# A nanobody against a lipocalin-like protein

The target was a lipocalin-like domain-containing protein from Alphaproteobacteria, and the binder was a nanobody.

Target sequence: MLLISAQGHADPGPGGPFHGLSGHWSGAGTITMANGATARIRCKATYAVNATGKSVQQTLRCASDSYRLEINSNVISEGGSLSGSWAEATRGVSGNISGRASGAEIVANVAGGGFTARLDVRIQGERQSVTIRPQGGTDVTAVSIALRKG

Starting nanobody: EVQLVESGGGVVQPGGSLRLSCAASGFTISTYPMYWYRQAAGIERELIAYITFLGRTKYVDSVKGRFTISRDNSENTMYLQMNSLRAEDTGLYYCARPYKLSIFGNEPGQEQLHWGQGTLVTVSS

Predicted complex (target, then binder):
């Protein structure tokens, strides 16, 4: 038994910025348009996180009677700097992700197919908030999604 | 049930004008982006113009300055005003909307569309 090399906890440290994401999440969101109108969506997300917590594969599926969003993404963290790719199946658009992870927050810029947006993800235990803020090319000004694990 | 019905096509001489209509039922036209496509004989349908659900308009270069897309939300109808018509504008004109809305903008993509039946425009001397 190596008590000197162990920190005395079953989980000895950070597993990387994506560690708490692993698994299945569900919840709801709101799409806000430039004229202030809103629409509701329901969402499911699945995250596959590698052993170091520094690589994640995400599937996000959101829908309502009128809206559909189906995103697959792959993101790697090196020293808190994020890089990756995303693809959305309904429109057939794809692009790149860049950003930072710090503590329980991920802030990223996504770009591709004439679309750009700022993405903010905050994780607190079994709750997650996702904010997408398009920066042009769309009548949508915000998407806010609240997820819970399970 | 979503339905789109085009009308206003016909035969016109070069330099003439036509106004196409796309009457919508089963949904509120102002809640979707709306598209105009055309199809010449032996060619795939091509996008020529669209209007976003907030009323912004976009055109392909070949029709820019000659065609104007608009809509009347009280009549649930989209229009295409076509001026300075040319022989190459001959074709079947369709209106369309996506099955589902997207946050990635309002330009057409790979998504599935609801189509009207089309209205024929012939530009000939």
């Amino acid at each position: 038994m190596l008590l000197i090399s162990a920190q005395g906890h079953a989980d000895p440290g950070p597993g990387g910025p994506f560690h708490g994401l692993s698994g299945h999440w569900s919840g709801a969101g709101t799409i806000t348009m430039a004229n202030g109108a809103t629409a509701r969506i329901r969402c499911k997300a699945t995250y596959a996180v590698n052993a170091t917590g520094k690589s994640v594969q995400q599937t996000l599926r959101c829908a309502s009677d009128s809206y559909r969003l189906e995103i697959n993404s792959n993101v790697i963290s090196e020293g808190g700097s994020l890089s990756g790719s995303w693809a959305e199946a309904t429109r057939g658009v794809s692009g790149n992700i860049s950003g930072r992870a710090s503590g329980a927050e991920i802030v990223a810029n996504v770009a591709g197919g004439g679309f750009t947006a700022r993405l903010d993800v905050r994780i607190q235990g079994e709750r997650q908030s996702v904010t997408i803020r398009p920066q042009g090319g769309t009548d949508v000004t915000a998407v806010s999604i609240a997820l819970r694990k399970g | 049930e979503v339905q789109l019905v085009e009308s206003g096509g016909g035969v016109v001489q070069p330099g003439g004008s036509l106004r196409l209509s796309c009457a919508a039922s089963g949904f509120t036209i102002s809640t979707y982006p709306m598209y105009w496509y055309r199809q010449a004989a032996g060619i795939e349908r091509e996008l020529i113009a669209y209007i976003t659900f907030l009323g912004r308009t976009k055109y392909v270069d070949s029709v820019k300055g000659r065609f104007t897309i608009s809509r009347d939300n009280s009549e649930n109808t989209m229009y295409l005003q076509m001026n300075s018509l040319r022989a190459e504008d001959t074709g079947l004109y369709y209106c369309a909307r996506p099955y589902k809305l997207s946050i990635f903008g309002n330009e057409p993509g790979q998504e599935q569309l609801h189509w009207g039946q089309g209205t024929l425009v012939t530009v000939s001397s």

The site combined hydrophobic strand residues of the target, including Ile31, Leu69, Trp86 and Phe115, with loops bearing Arg91 and Asp139. The nanobody's CDR3 loop lay against the strands and Arg91, while CDR2 met Asp139 and the stretch from Met33 to Asn35. Numbering is sequential along each chain and follows no antibody scheme.

All structures were computer models, and all binding outcomes were predictions drawn from them, not measurements. Each candidate was made from, and compared with, the working design, the best sequence up to that point.

## Tyr32→Asn + Lys100→Gly

Tyr32→Asn + Lys100→Gly was predicted to diminish binding sharply. Tyr32 had only grazed the target, but Lys100 had rested against target Tyr67 and Arg68 and hydrogen-bonded to the backbone of Ser64 and Asp65. Glycine offers no side chain for this, although without a reliable pose neither substitution could be singled out.

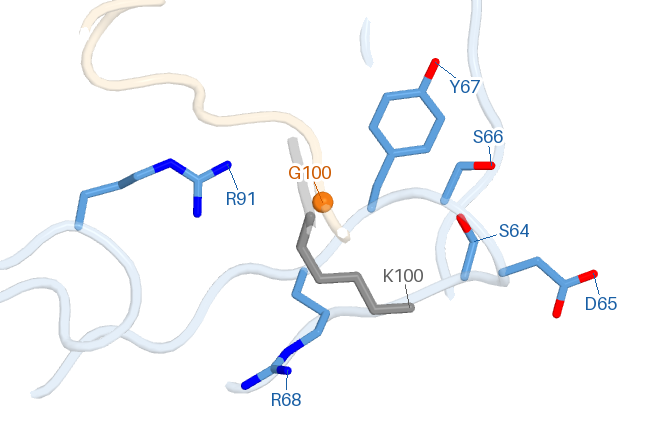
Lys100→Gly, with the old side chain in gray, the new residue in orange, and target residues including Tyr67 and Arg68 in blue. Here and below, any dashes link polar atoms that lie close in one sampled model; the text goes by what most predictions agree on, which may be fewer bonds.

## Leu54→Tyr

With Leu54→Tyr, the modelled interaction became much weaker. Leucine had fitted against target Ala34, Asn35 and Asp139. The candidate could not be placed with confidence, perhaps because an aromatic ring was too bulky between these loops.

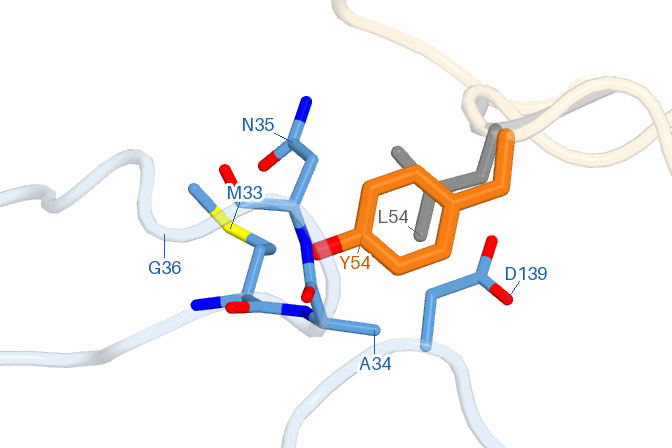
Leu54→Tyr, overlaid on the earlier pose, beside target Ala34, Asn35 and Asp139.

## Thr52→Arg + Glu107→Gln

Thr52→Arg + Glu107→Gln was expected to hurt badly, and no dependable complex emerged. Thr52 had hydrogen-bonded to target Asp139, and the Glu107 backbone to target Arg91. Arginine may have been too long to replace threonine, despite a charge complementary to aspartate, but its effect was not isolated.

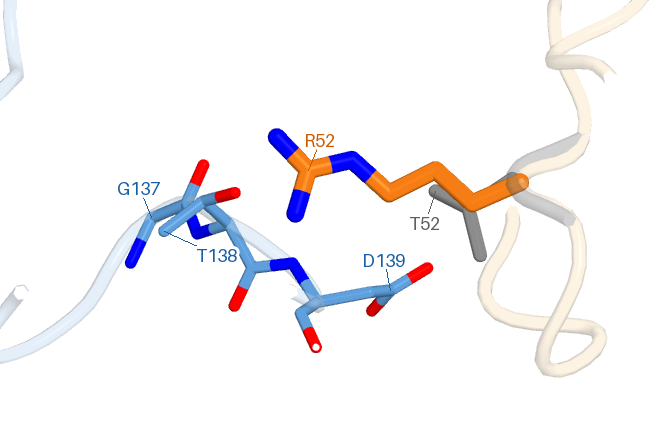
Thr52→Arg, overlaid on the earlier pose, near target Gly137, Thr138 and Asp139.

## Lys100→Tyr

Lys100→Tyr was predicted to boost binding and entered the working design. Lysine had held a positive charge close to target Arg68, whereas tyrosine lay against Ser66 and Arg68 and hydrogen-bonded to the latter. Relief of that repulsion probably outweighed the loss of lysine's hydrogen bonds and of others to target Arg91.

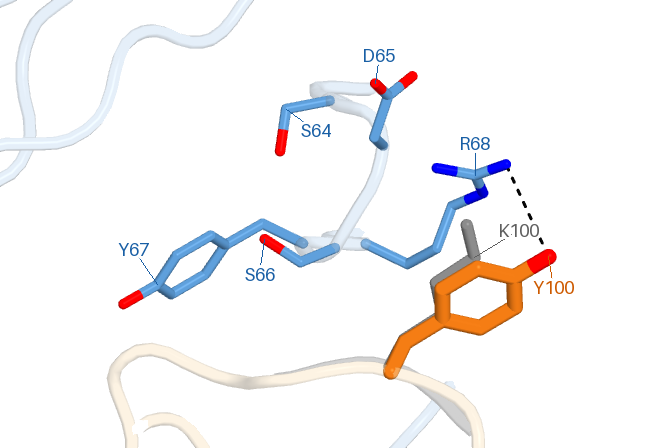
Lys100→Tyr beside target residues Ser64 through Arg68.

## Pro98→Asp

Pro98→Asp weakened the modelled interaction. Proline had scarcely reached target Arg91, while aspartate formed a salt bridge with it. However, binder Gly105 lost its backbone hydrogen bond to target Gly137, suggesting that proline's influence on loop shape was worth more than the ion pair.

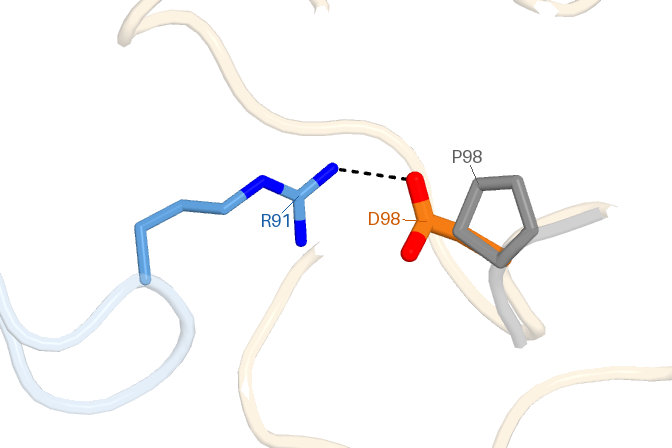
Pro98→Asp with target Arg91.

## Tyr32→Thr + Ser102→Tyr

Predicted binding fell steeply with Tyr32→Thr + Ser102→Tyr. Thr32 made no lasting contact, and Tyr102 touched target Thr90 as well as serine's partner, Arg91. Meanwhile, binder Leu101, Ile103 and Phe104 lost contacts with target Arg68, Val143 and Trp86, respectively. The larger ring may have unseated its neighbours, though Thr32 could also have contributed.

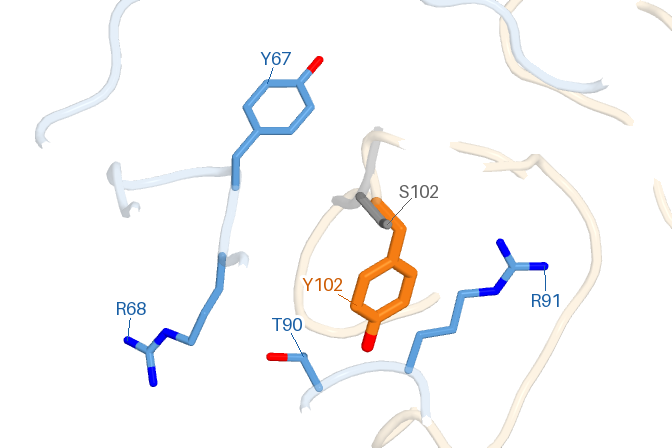
Ser102→Tyr among target Tyr67, Arg68, Thr90 and Arg91.

## Phe53→Ile + Gly109→Pro

Phe53→Ile + Gly109→Pro was expected to help, and both substitutions were carried forward. Isoleucine preserved the contact with target Met33, which binder Leu54 now also reached. Proline leaned on target Arg91, where glycine had lacked a stable partner. Either a closer CDR2 fit or a stiffer CDR3 could have explained the gain.

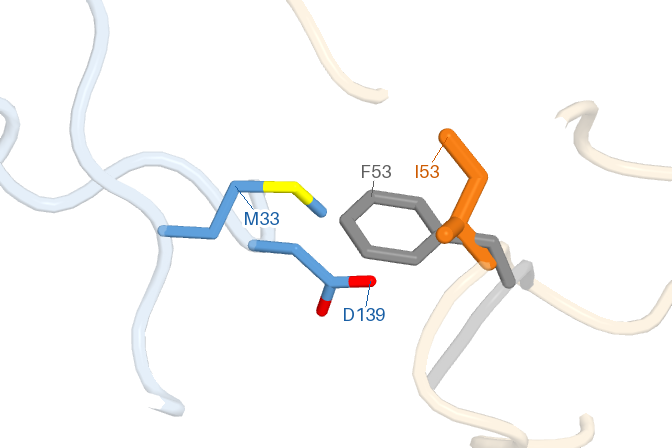
Phe53→Ile near target Met33 and Asp139.

## Pro98→Gln + Tyr100→Trp

The pair Pro98→Gln + Tyr100→Trp was predicted to diminish binding. Glutamine gained a hydrogen bond to target Arg91. Tryptophan stayed against target Arg68 but lacked the backbone bond to Arg91 that Tyr100 had by then formed, and binder Ile103 left target Ile31. Again, a new polar contact at position 98 accompanied a poorer prediction, although here the cause could have been either substitution.

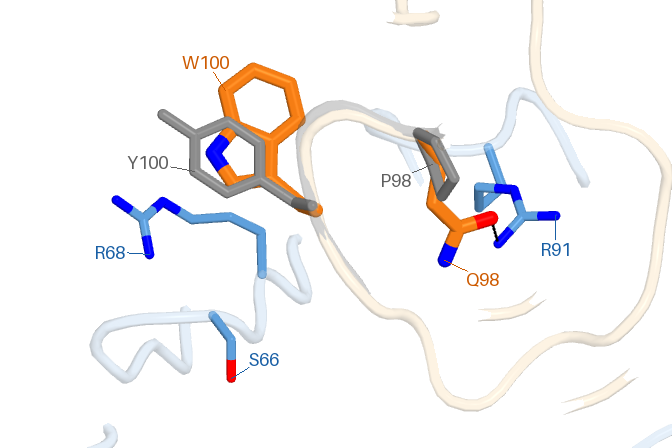
Pro98→Gln + Tyr100→Trp with target Ser66, Arg68 and Arg91.

## Ile103→Ser

Ile103→Ser made the modelled interaction far weaker and left the pose uncertain. Isoleucine had nestled among target Ile31, Leu69, Val140 and Val143. A small, polar serine presumably could not cover this hydrophobic patch.

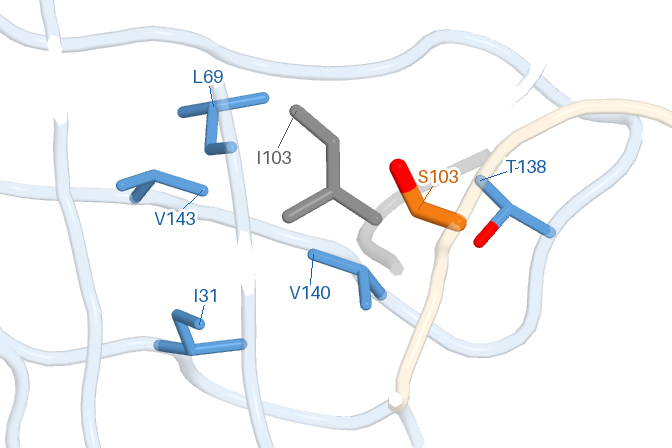
Ile103→Ser, overlaid on the earlier pose, among target Ile31, Leu69, Val140 and Val143.

## Pro108→Ser

Pro108→Ser was expected to hurt. Serine touched target Arg91 as proline had, but binder Phe104 and Asn106 lost their hydrogen bonds to that residue, while Glu107 gained one. The proline ring probably held the loop in a more favorable arrangement around the arginine.

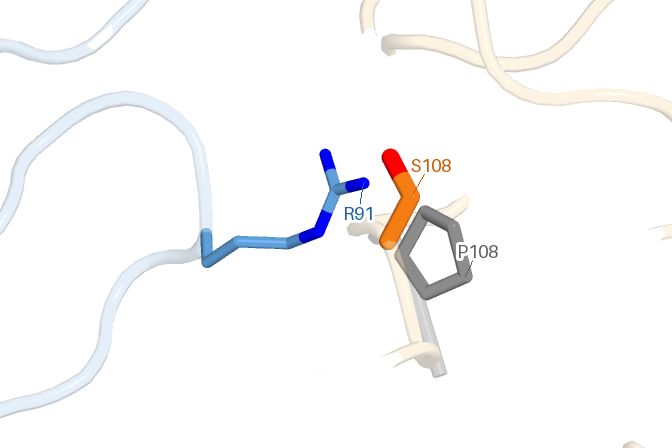
Pro108→Ser beside target Arg91.

## Gly105→Asp

The modelled interaction grew stronger with Gly105→Asp, which joined the working design. Glycine had brushed target Gly137 and Thr138, and aspartate added only glancing contact with Arg91 and Asp139. Binder Asn106 traded a hydrogen bond to the target backbone at Arg91 for one at Gly113, and binder Pro109 lost its contact with Arg91. These shifts did not clearly explain the gain.

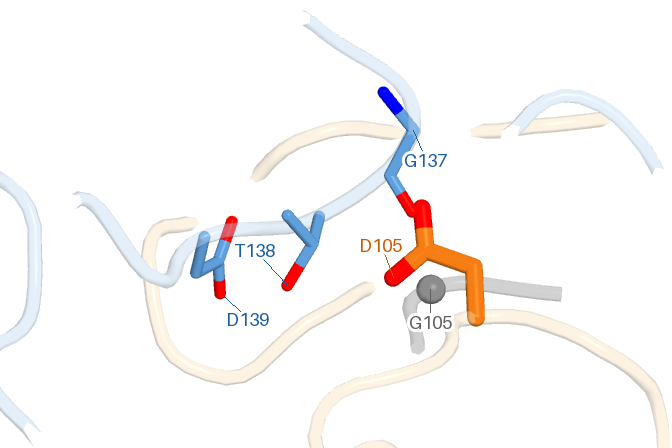
Gly105→Asp near target Gly137, Thr138 and Asp139.

## Thr52→Asp + Phe104→Val

Thr52→Asp + Phe104→Val was predicted to diminish binding greatly, and gave no trustworthy pose. Aspartate replaced a hydrogen-bond partner of target Asp139 with a like charge. Valine removed a ring that had lain against target Leu69, Trp86, Val93 and Phe115. Either change might have been enough.

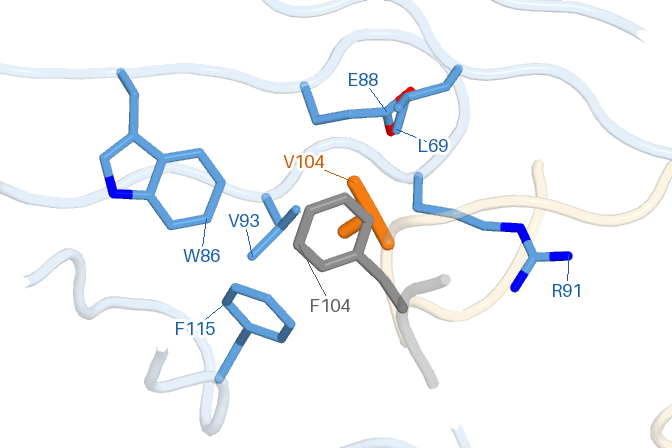
Phe104→Val, overlaid on the earlier pose, among target Leu69, Trp86, Val93 and Phe115.

## Ile53→Leu + Ser102→Arg

A much weaker modelled interaction followed Ile53→Leu + Ser102→Arg. Leucine kept isoleucine's contacts. Arginine exchanged serine's contact with target Arg91 for a salt bridge to target Glu88, while binder Tyr100 and Phe104 lost their backbone bonds to Arg91. Together with the tyrosine result, this suggested limited room at position 102, though neither residue was tested alone.

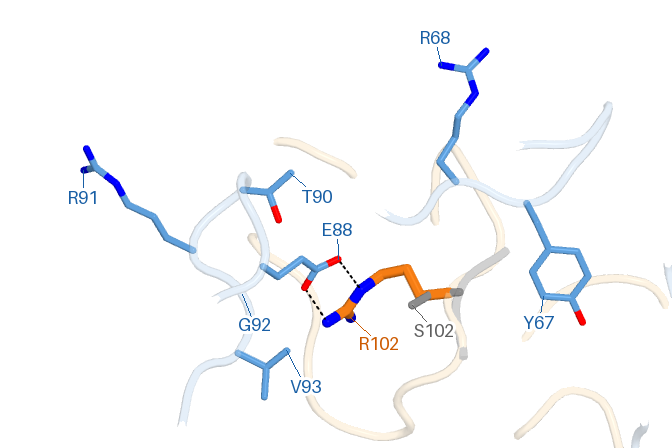
Ser102→Arg with target residues including Glu88 and Arg91.

## Leu54→Gln + Phe104→Tyr

Leu54→Gln + Phe104→Tyr was expected to hurt severely. Glutamine hydrogen-bonded to target Asn35 but gave up leucine's packing against Met33 and Ala34. Tyrosine kept phenylalanine's neighbours yet lost the backbone bond to target Arg91. Both substitutions brought polar groups to largely nonpolar surfaces, so either may have been costly to bury.

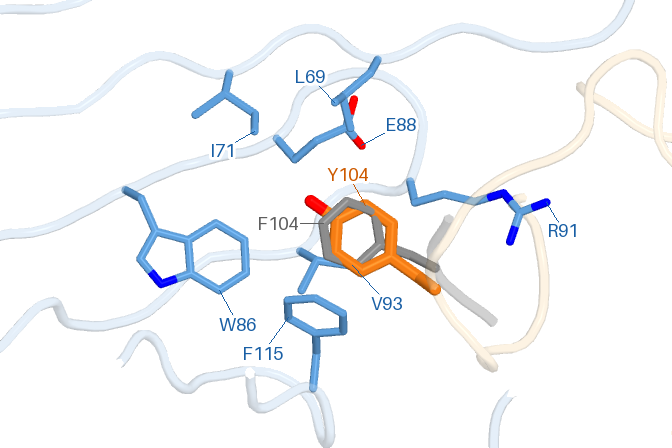
Phe104→Tyr among target Leu69, Trp86, Glu88 and Phe115.

## Pro108→Asp

Pro108→Asp diminished predicted binding. Despite its opposite charge, aspartate hardly met target Arg91, against which proline had rested, and binder Phe104 and Asn106 lost their backbone bonds to that arginine. The resemblance to the serine candidate supported a structural role for proline.

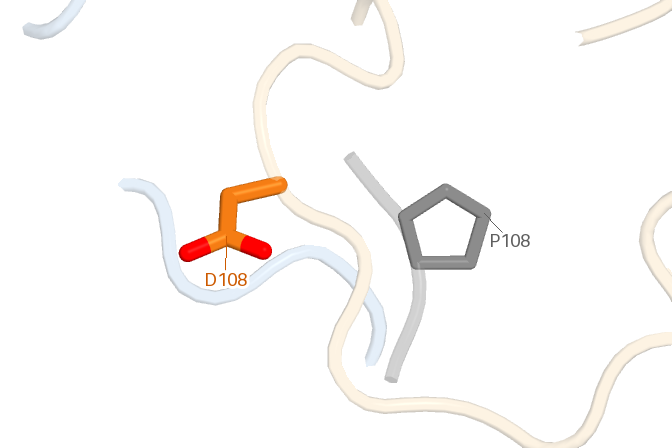
Pro108→Asp, with the earlier binder overlaid on the new pose and no target residue near enough to draw.

## Leu54→Ser + Asp105→Gly

With Leu54→Ser + Asp105→Gly, the modelled interaction weakened. Serine added a hydrogen bond to target Asp139 but no longer reached Met33, and glycine restored a backbone bond to target Gly137. Reversing the favorable Asp105 substitution plausibly contributed, so serine's own effect remained unclear.

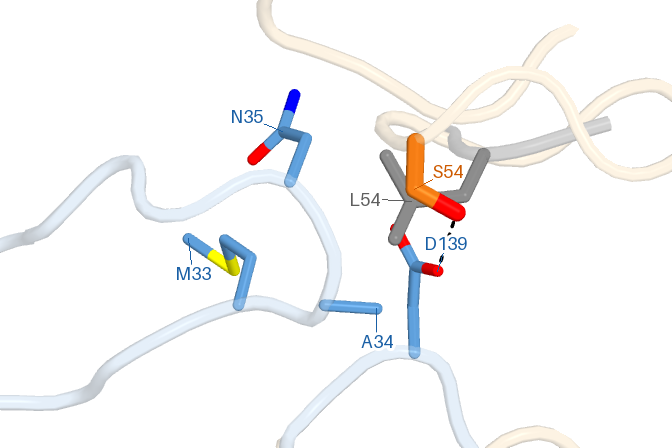
Leu54→Ser beside target Met33, Ala34, Asn35 and Asp139.

## Pro109→Gly

Pro109→Gly left predicted binding essentially unchanged, and the working design kept proline. By then proline only skimmed target Thr90, and glycine made no persistent contact. This pointed to Ile53 as the likelier source of the earlier paired gain, although proline may have mattered more before Asp105 arrived.

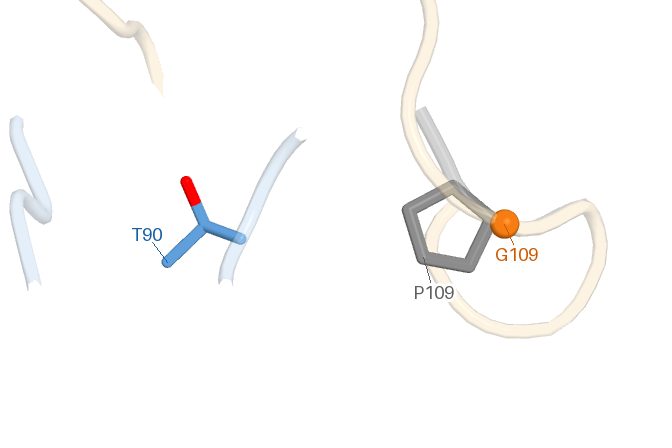
Pro109→Gly near target Thr90.

## The resulting design and what the target wants

The best design carried Phe53→Ile + Lys100→Tyr + Gly105→Asp + Gly109→Pro. It was predicted to bind far better than the starting nanobody, with a confidently modelled interface.

Final sequence: EVQLVESGGGVVQPGGSLRLSCAASGFTISTYPMYWYRQAAGIERELIAYITILGRTKYVDSVKGRFTISRDNSENTMYLQMNSLRAEDTGLYYCARPYYLSIFDNEPPQEQLHWGQGTLVTVSS

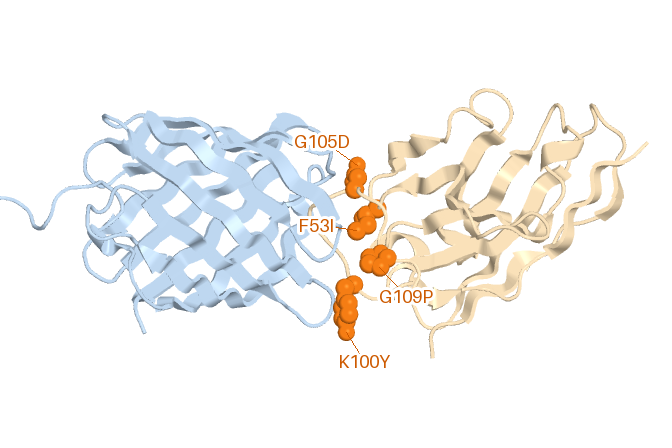
The whole final complex, with the target in pale blue, the binder in pale orange and side chains that differ from the start as orange spheres.

The predictions favored a hydrophobic centre, with binder Ile103 and Phe104 covering the target's strands and Leu101 pairing with its backbone at Ser66 and Arg68. Around that centre, they preferred neutral Tyr100 to lysine beside target Arg68, aspartate to glycine at 105, and prolines at 98 and 108. A small residue at 102 also seemed preferable, while 109 accepted either proline or glycine.

In CDR2, the favored arrangement set Ile53 and Leu54 against target Met33, with Thr52 hydrogen-bonding to target Asp139 and Arg56 forming a salt bridge to it.

The predictions argued against serine at binder position 103 and tyrosine at 54. On the less certain evidence of paired substitutions, they also disfavored charge at 52, bulk at 102, polar residues at 54, and a smaller or more polar side chain at 104. An added salt bridge did not improve predicted binding when it came with the loss of CDR3 backbone hydrogen bonds.